The target was an SseB protein N-terminal domain-containing protein from an uncultured bacterium.

Target sequence: MTKLDEVIAHAYASQGKQEDVNQVYLTLLRSSLFFPTKREMLPNDDEPFRPLYASIDGRYFMLVFDTLERLTEWAGEQFLHMGYVELLGSDLIKGIGENVFLVLNQGVPFYKEFSPDEIKHLKKIVARTDQLRDIP

Starting minibinder: SAEDLPLDLDDIIRFLVLAYVTSSSYPAEEEDGAYVVRVPSVEDFRRFLRENPEYYEFYRELLRSR

In silico complex, binder last:
């Protein structure tokens, strides 16, 4: 059971009490997240990381996992044919678009889909935090 | 029939994204600083299963085992 499982389960138990939802957001931003990508799109010295989305009916989705084990269990045998990237949650949020659904821990009981509105909110949190770090 | 299979968006996303992330048949396109793989809609996927009954049974069994 990960830290994200705990805060998501707690937010469910409180029926989405804002304080508990805020803990989900902060925990996501502090977590290392793993996301699947194509081998040819792995970052290198000449190419910075770029997100990989699946577009379904005009909506953009990105899958992430809070452990590599969960990613490998999701991928099954196909894991041998793919790559992955590990990023801090705050770095991921800065790098993805605003009109994206982020799906955390697909296939795990405490999974969560973050809507574009939640992504916009997360981006505001990250931007405010960055401003505080810039002030000594 | 394929219309009776309980497919939700999460299940379709998981199976189709996995197939497209690993497959060279569906190349990623560059779009606004990201790479995008276009995945069949839920409706297109159900139509595919209607037309290919052997895949319908495969996915029905796989979804039940979860």
């Amino acid at each position: 059971m990960t830290k994200l499982d705990e805060v998501i389960a707690h937010a469910y138990a409180s029926q989405g009490k804002q304080e508990d939802v805020n803990q989900v957001y902060l925990t996501l931003l502090r977590s290392s997240l793993f996301f699947p990508t194509k081998r040819e799109m792995l970052p290198n010295d000449d190419e910075p990381f770029r997100p990989l989305y699946a577009s379904i009916d005009g909506r953009y989705f990105m899958l992430v996992f809070d452990t590599l084990e969960r990613l490998t269990e999701w991928a099954g045998e196909q894991f041998l044919h793919m790559g992955y990237v590990e990023l801090l949650g705050s770095d991921l949020i800065k790098g993805i678009g605003e009109n994206v659904f982020l799906v955390l821990n697909q296939g795990v009981p405490f999974y969560k889909e973050f809507s574009p509105d939640e992504i916009k909110h997360l981006k505001k949190i990250v931007a405010r935090t960055d401003q505080l770090r810039d002030i000594p | 029939s394929a219309e009776d299979l309980p497919l939700d968006l999460d299940d379709i996303i998981r199976f189709l994204v996995l197939a497209y992330v690993t497959s060279s048949s569906y190349p990623a396109e560059e779009e606004d600083g990201a790479y995008v793989v276009r995945v069949p809609s839920v409706e297109d996927f159900r139509r595919f299963l209607r037309e290919n009954p052997e895949y319908y049974e495969f996915y029905r069994e796989l979804l039940r085992s979860r």

Every structure and effect on binding here was a computational prediction, presumably a reasonable guess, and none was measured.

We began with the replacements Val21Leu and Tyr35Pro. Val21, in the binder's first helix, touched the target's Pro36, Thr37 and Met82. Tyr35, in its second strand, lay against the target's Met41, Arg50 and Leu52 and made backbone hydrogen bonds to Pro51 and Tyr53. Compared with the start, the variant showed a large gain in predicted affinity and became the template, the design on which further replacements were made. Leu21 additionally reached the target's Lys38 and Leu52, while Pro35, lacking an amide hydrogen, kept the bond to Tyr53 but lost that to Pro51. Fuller packing or a stiffer strand may have helped, but neither replacement was tested alone.

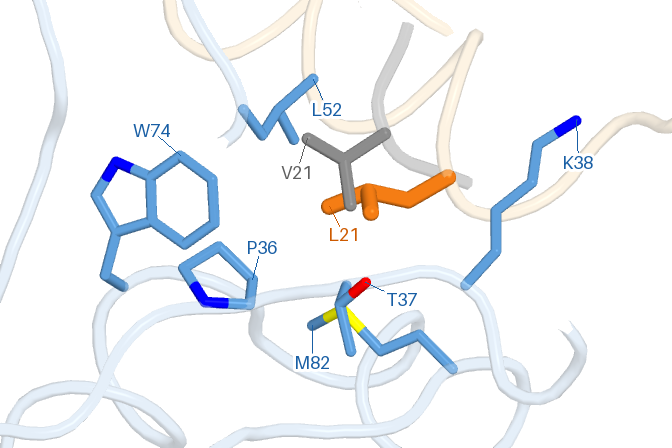
Val21Leu near the target's Pro36, Thr37, Lys38, Leu52 and Met82, with the old side chain gray, the new one orange and target residues blue. In every panel, a dashed line is a polar contact in that particular model; a bond that most other predictions lack is treated as absent in the text.

The next step combined Tyr20Glu, Leu21Met and Val39Asn. Tyr20 rested on the target's Lys38 and Leu52, beside Leu21, and Val39, just past the second strand, touched the target's Ser55 and Ile56. For this variant, predicted binding strength shrank sharply, so the template stayed. Glu20 formed a salt bridge with Lys38 and Met21 kept the leucine's partners, but Asn39 retained only its backbone bond to Ser55. Making two hydrophobic contacts polar probably cost more than the salt bridge returned.

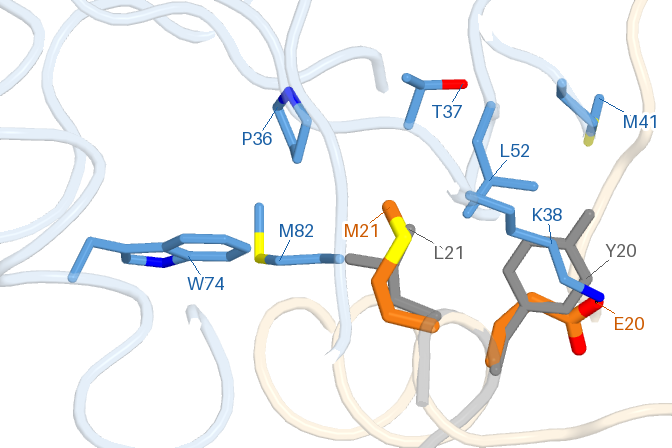
Leu21Met and Tyr20Glu with the target's Pro36, Thr37, Lys38, Leu52 and Met82.

Then came Asp10Ala and Ala34Ser. Asp10, in the first helix, hydrogen-bonded to the target's Gln106, and Ala34, in the second strand, sat against the target's Pro51 and Tyr53. Variant and template were predicted to bind about equally, and the template stayed. Ala10 only grazed Gln106, while Ser34 kept the alanine's contacts, suggesting that the lost hydrogen bond was worth little.

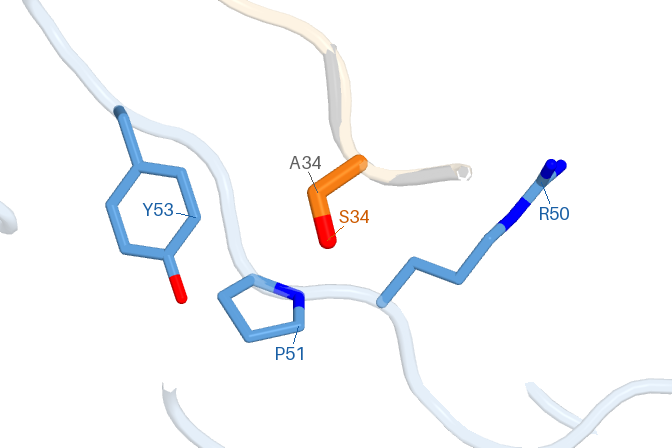
Ala34Ser beside the target's Arg50, Pro51 and Tyr53.

Ala34Ser was also paired with Asp32Gly, in a binder loop where the aspartate had no lasting target contact. What this pair did, basically, was leave predicted binding as it was, and neither was kept. Gly32 stayed clear of the target, and this time Ser34 hydrogen-bonded to the backbone of the target's Pro51. Such a bond may merely have replaced one to water.

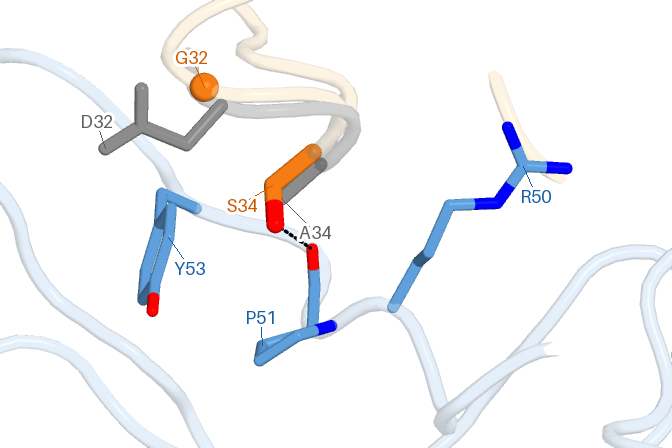
Ala34Ser and Asp32Gly, with the target's Arg50, Pro51 and Tyr53.

We moved to Val37Tyr and Leu62Ile. The binder's Val37 paired its backbone with the target's Tyr53 and Ser55, while Leu62, in the third helix, brushed the target's Gln78. The variant gave a large predicted loss of affinity and was dropped. Tyr37 kept the backbone bonds and added contacts with the target's Leu52, Tyr53 and Ala54, while Ile62 remained marginal. The contacts did not explain the loss, though the ring may have crowded the paired strands.

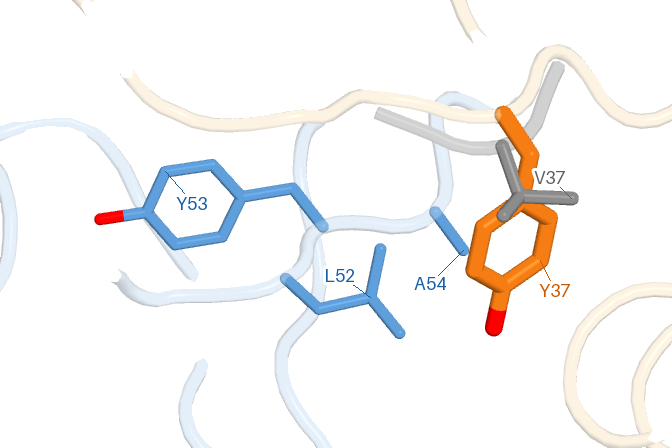
Val37Tyr against the target's Leu52, Tyr53 and Ala54.

The following step made Leu18Tyr, Ser23Ala and Glu31Asp. Leu18, in the first helix, lay on the target's Trp74, Ala75 and Gln78. Ser23, in a loop, grazed the target's Lys38, and Glu31, in the first strand, touched its Tyr60. Predicted affinity was badly compromised, and the template stood. Tyr18 left Trp74 and Ala75, touching Gln78 and Met82 instead. Ala23 made no lasting contact, and Asp31 hydrogen-bonded to Tyr60. A poorly fitting ring at position 18 seemed the likeliest cause.

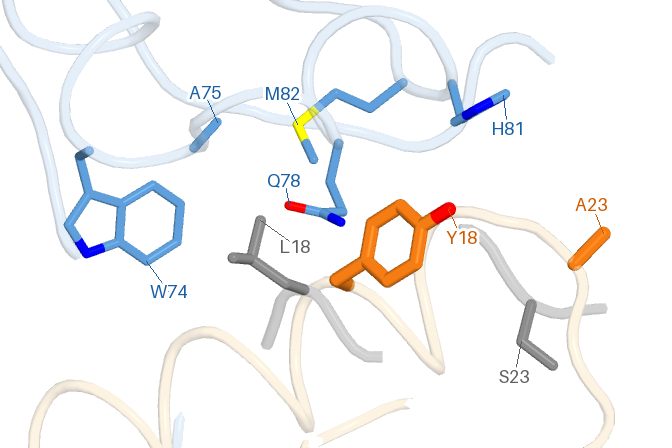
Leu18Tyr and Ser23Ala, with the target's Trp74, Ala75, Gln78, His81 and Met82.

Next were Val17Ile, Tyr26Phe and Val42Tyr. Val17, in the first helix, touched the target's Trp74, whereas Tyr26, in a loop, and Val42, in the second helix, had no steady target partner. Against the template, the binder carrying all three showed a gain in predicted affinity, and it became the new template. Ile17 still touched Trp74, and the other two still made no steady contact. The binder's Ile13 shifted from the target's Ile56 to Leu63, and its Val37 met the target's Ala54. The helix may have settled more snugly, but no single replacement could be credited.

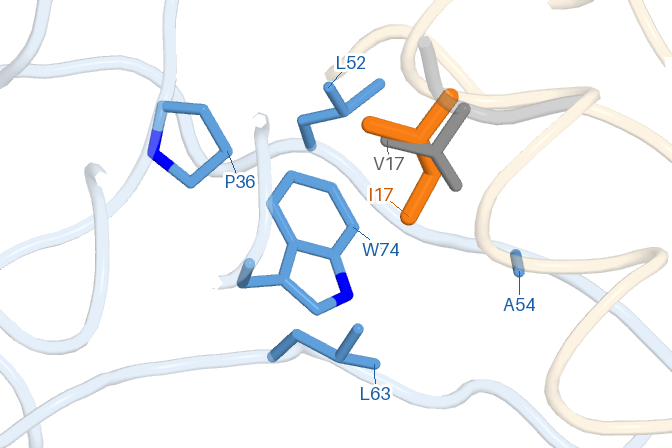
Val17Ile among the target's Pro36, Leu52, Ala54, Leu63 and Trp74.

On that template we tried Asp10Arg, Leu21Ala and Val37Ala. These removed the aspartate bonded to the target's Gln106, the leucine spanning its Pro36, Thr37, Lys38, Leu52 and Met82, and the valine on its Ala54. Predicted binding strength persisted, and nothing was carried forward. Arg10 touched Gln106 without the hydrogen bond, Ala21 scarcely reached the target, and Ala37 kept only its backbone bonds. New contacts from the binder's Leu9 and Ile13 to the target's Phe61, and from its Ile12 to the target's Ile56, may have compensated. Either way, Leu21 appeared not to be essential.

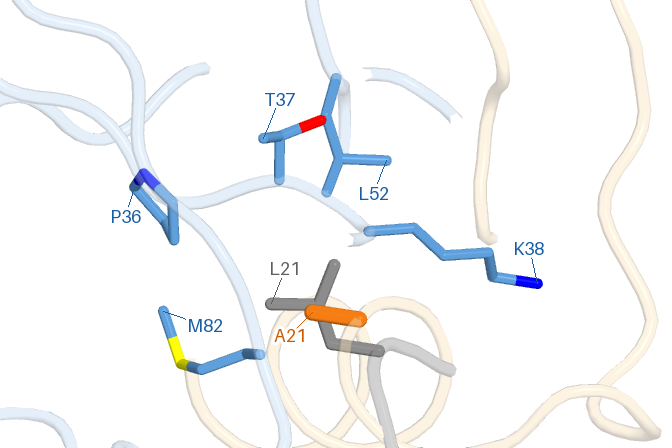
Leu21Ala facing the target's Pro36, Thr37, Lys38, Leu52 and Met82.

Another step joined Leu21Glu, Arg38Leu and Val39Asn. Leu21 occupied that largely nonpolar patch, the binder's Arg38 skimmed the target's Ser55, and Val39 lay on the target's Ser55 and Ile56. Set against the template, the variant was predicted to bind far more weakly and was dropped. It could not be placed reliably on the target, so its contacts were unknown. Burying a charge at position 21 would plausibly be costly, and Asn39 had now featured in two large losses.

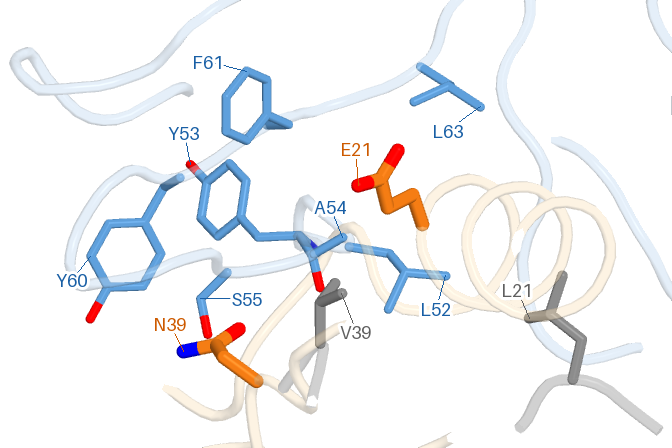
The variant with Leu21Glu and Val39Asn laid onto the template's pose, with the target's Leu52, Tyr53, Ala54, Ser55 and Tyr60.

We then took Tyr20Phe and Leu21Ile, at the two helix residues that shared the target's Lys38 and Leu52. These essentially left predicted binding where it was, and the template remained. Phe20 kept both partners and added the target's Met41, while Ile21 lost only Lys38. The tyrosine's hydroxyl seemed dispensable, and a branched isomer seemed to serve as well as leucine.

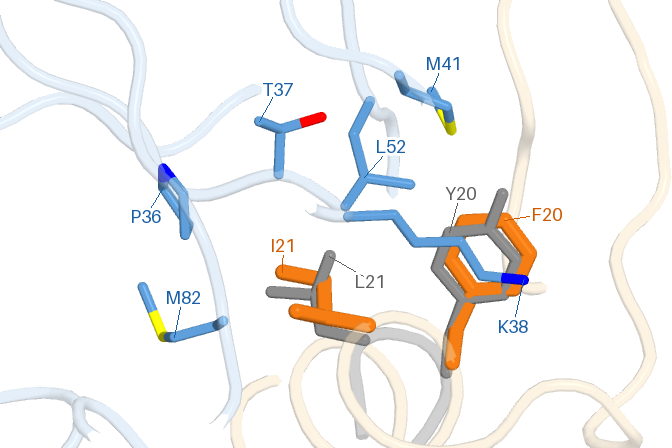
Leu21Ile and Tyr20Phe with the target's Pro36, Thr37, Lys38, Met41, Leu52 and Met82.

Leu18Ala and Ser23Asn followed, replacing the leucine on the target's Trp74, Ala75 and Gln78 and the serine near its Lys38. The prediction was rough parity in affinity, so neither was adopted. Ala18 touched only Gln78, and Asn23 had no steady partner. Meanwhile, the binder's Ile17 and Thr22 picked up the target's Leu52 and Met82, respectively. Position 18 apparently coped better with lost bulk than with added bulk.

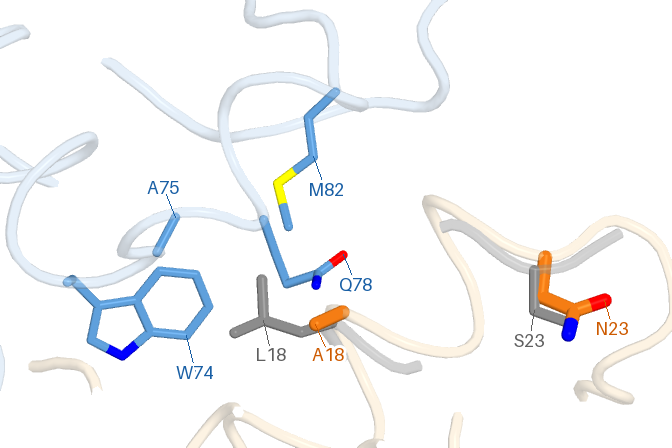
Leu18Ala and Ser23Asn, with the target's Trp74, Ala75, Gln78 and Met82.

Tyr20Phe returned with Arg38Gln, changing the binder's ring on the target's Lys38 and Leu52 and its arginine at the edge of the target's Ser55. Predicted affinity was essentially unaltered, and the template stayed. Phe20 again added the target's Met41, and Gln38 remained peripheral, so the arginine's charge probably mattered little.

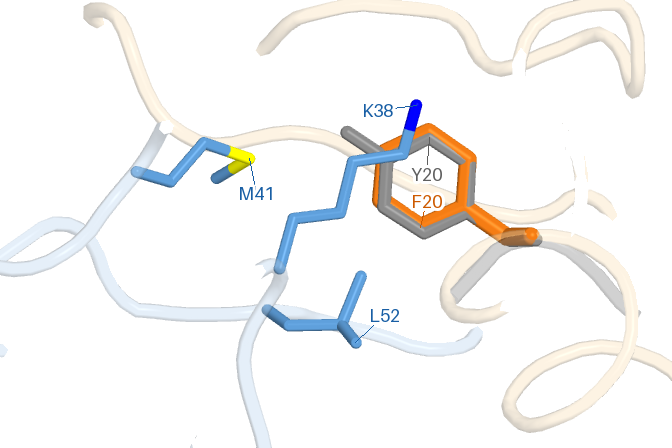
Tyr20Phe against the target's Lys38, Met41 and Leu52.

We next made Asp10Thr and Phe58Met. Asp10 bonded to the target's Gln106, and Phe58, in the third helix, leaned on the target's Gln78. Relative to the template, this binder showed no real change in predicted affinity and was not kept. Thr10 touched Gln106 without the hydrogen bond, and Met58 still met Gln78. Neither site seemed to demand its original chemistry.

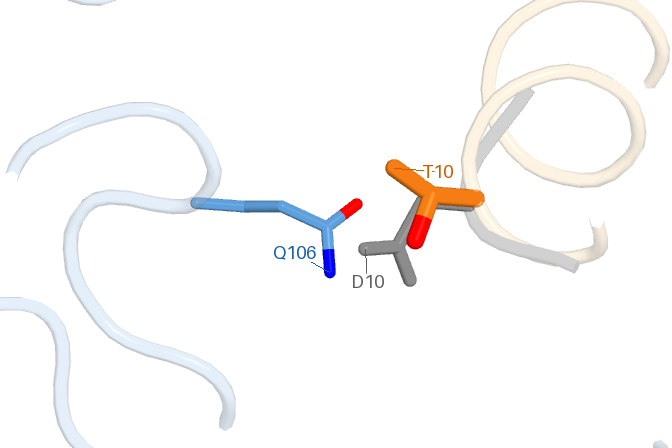
Asp10Thr beside the target's Gln106.

Arg14Lys, Leu18Phe and Tyr20Val all fell in the first helix. Arg14 lay on the target's Trp74 and bonded to its backbone, Leu18 covered the target's Trp74, Ala75 and Gln78, and Tyr20 rested on its Lys38 and Leu52. Here the predicted strength of binding fell steeply, and the template held. Lys14 preserved the arginine's contacts, and Phe18 added the target's Met82. Val20 kept Leu52 but traded packing on Lys38 for a backbone hydrogen bond. Gaining a ring at 18, losing one at 20, or both could have been responsible.

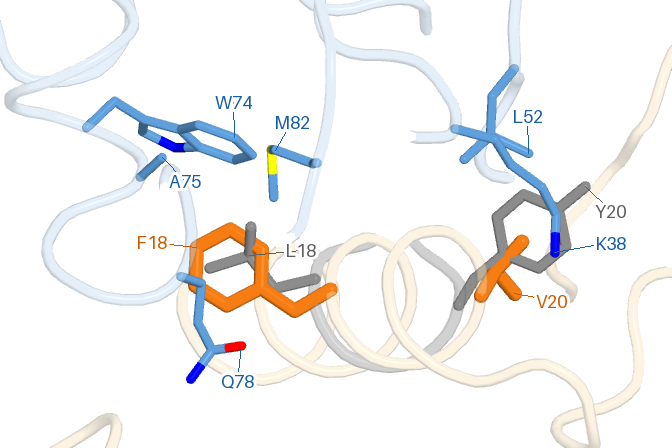
Leu18Phe and Tyr20Val with the target's Lys38, Leu52, Trp74, Ala75, Gln78 and Met82.

Then came Leu18Trp, Leu21Trp and Glu31Lys. The leucines covered the neighboring target patches around Trp74 and Pro36, and Glu31 hydrogen-bonded to the target's Tyr60. Between variant and template, the variant was predicted to be much the weaker binder, and it was discarded. Trp18 touched only Gln78, and Trp21 bonded to the backbone of the target's Thr37 but lost Pro36 and Leu52. Lys31 reached the target's Tyr53, Tyr60, Glu98 and Val100. Since the binder's Thr22 and Phe58 also lost contacts, the big rings may have propped the surfaces apart.

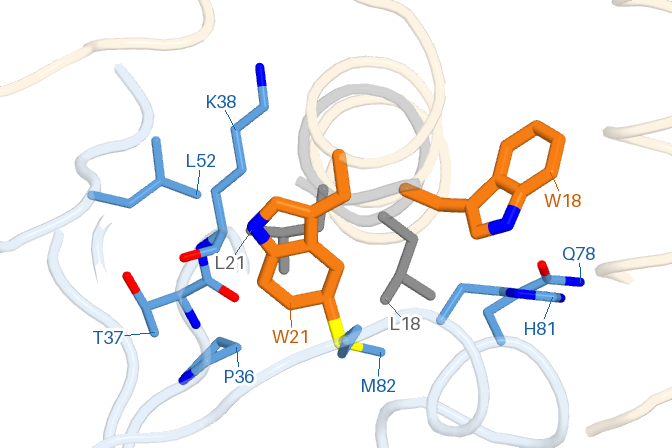
Leu21Trp and Leu18Trp with the target's Pro36, Thr37, Lys38, Leu52, Gln78 and Met82.

We turned to Ile13Leu and Leu62Tyr. Ile13, in the first helix, packed against the target's Leu63, while Leu62 only brushed the target's Gln78. Their net effect was to reduce predicted binding, so the template remained. Leu13 left Leu63 and merely skimmed the target's Ala54, Ile56 and Gln106, and the binder's Asp10 came away from Gln106. Tyr62 had no steady target contact. Isoleucine's shape may have seated the helix better, though the tyrosine could also have disturbed the binder's fold.

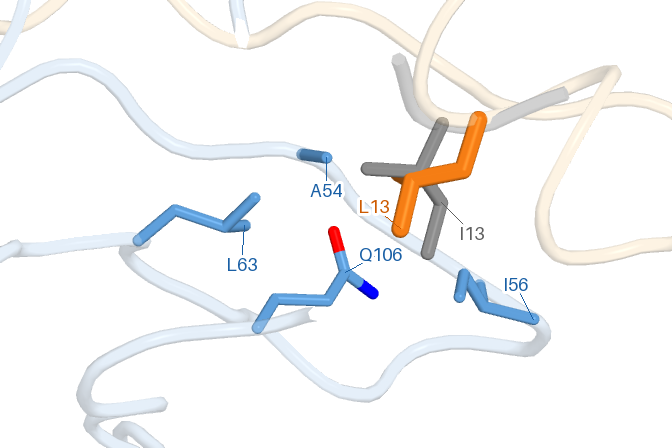
Ile13Leu near the target's Ala54, Ile56, Leu63 and Gln106.

A further step combined Leu21Ile, Arg38Gln and Leu62Val, changing the leucine between the target's Pro36 and Met82 and the residues that grazed its Ser55 and Gln78. Predicted affinity came out level with the template, which was retained. Ile21 again lost the target's Lys38, Gln38 settled against Ser55, and Val62 had no steady partner. This tolerance at position 62 made Val37Tyr the likelier cause of the earlier loss with Leu62Ile.

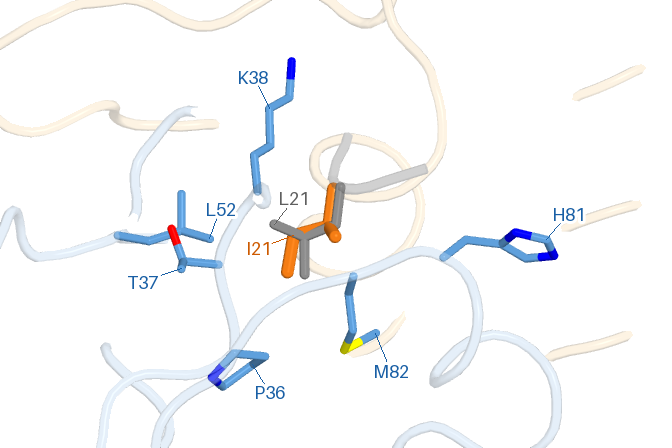
Leu21Ile with the target's Pro36, Thr37, Lys38, Leu52, His81 and Met82.

The best design therefore carried Val21Leu and Tyr35Pro together with Val17Ile, Tyr26Phe and Val42Tyr. It was predicted to bind far better than the start, with a confidently modelled interface.

Final sequence: SAEDLPLDLDDIIRFLILAYLTSSSFPAEEEDGAPVVRVPSYEDFRRFLRENPEYYEFYRELLRSR

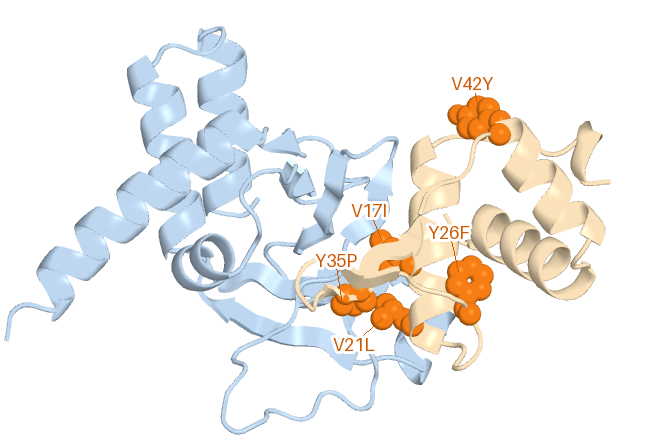
The whole final complex, with the target pale blue, the binder pale orange and the side chains that differ from the start as orange spheres.

The predictions favored a binder that gripped this target with a strand and a helix. The strand region paired its backbone with the target's Tyr53 and Ser55 through binder positions 35, 37 and 39. It did well with proline at 35, valine or alanine at 37, and valine at 39 against the target's Ile56. Along the helix, they favored isoleucine at 13 and 17, against the target's Leu63 and Trp74, and an aromatic ring at 20, over its Lys38 and Leu52. Positions 18 and 21 suited aliphatic side chains no larger than leucine.

Binder positions 10, 34, 38 and 58 tolerated some variation, and extra hydrogen bonds or salt bridges brought no evident predicted benefit. The predictions argued against aromatic rings at 18 and 37, tryptophan or glutamate at 21, removal of the ring at 20, asparagine at 39 and, more tentatively, leucine at 13. Each of these was inferred from replacements made in combination.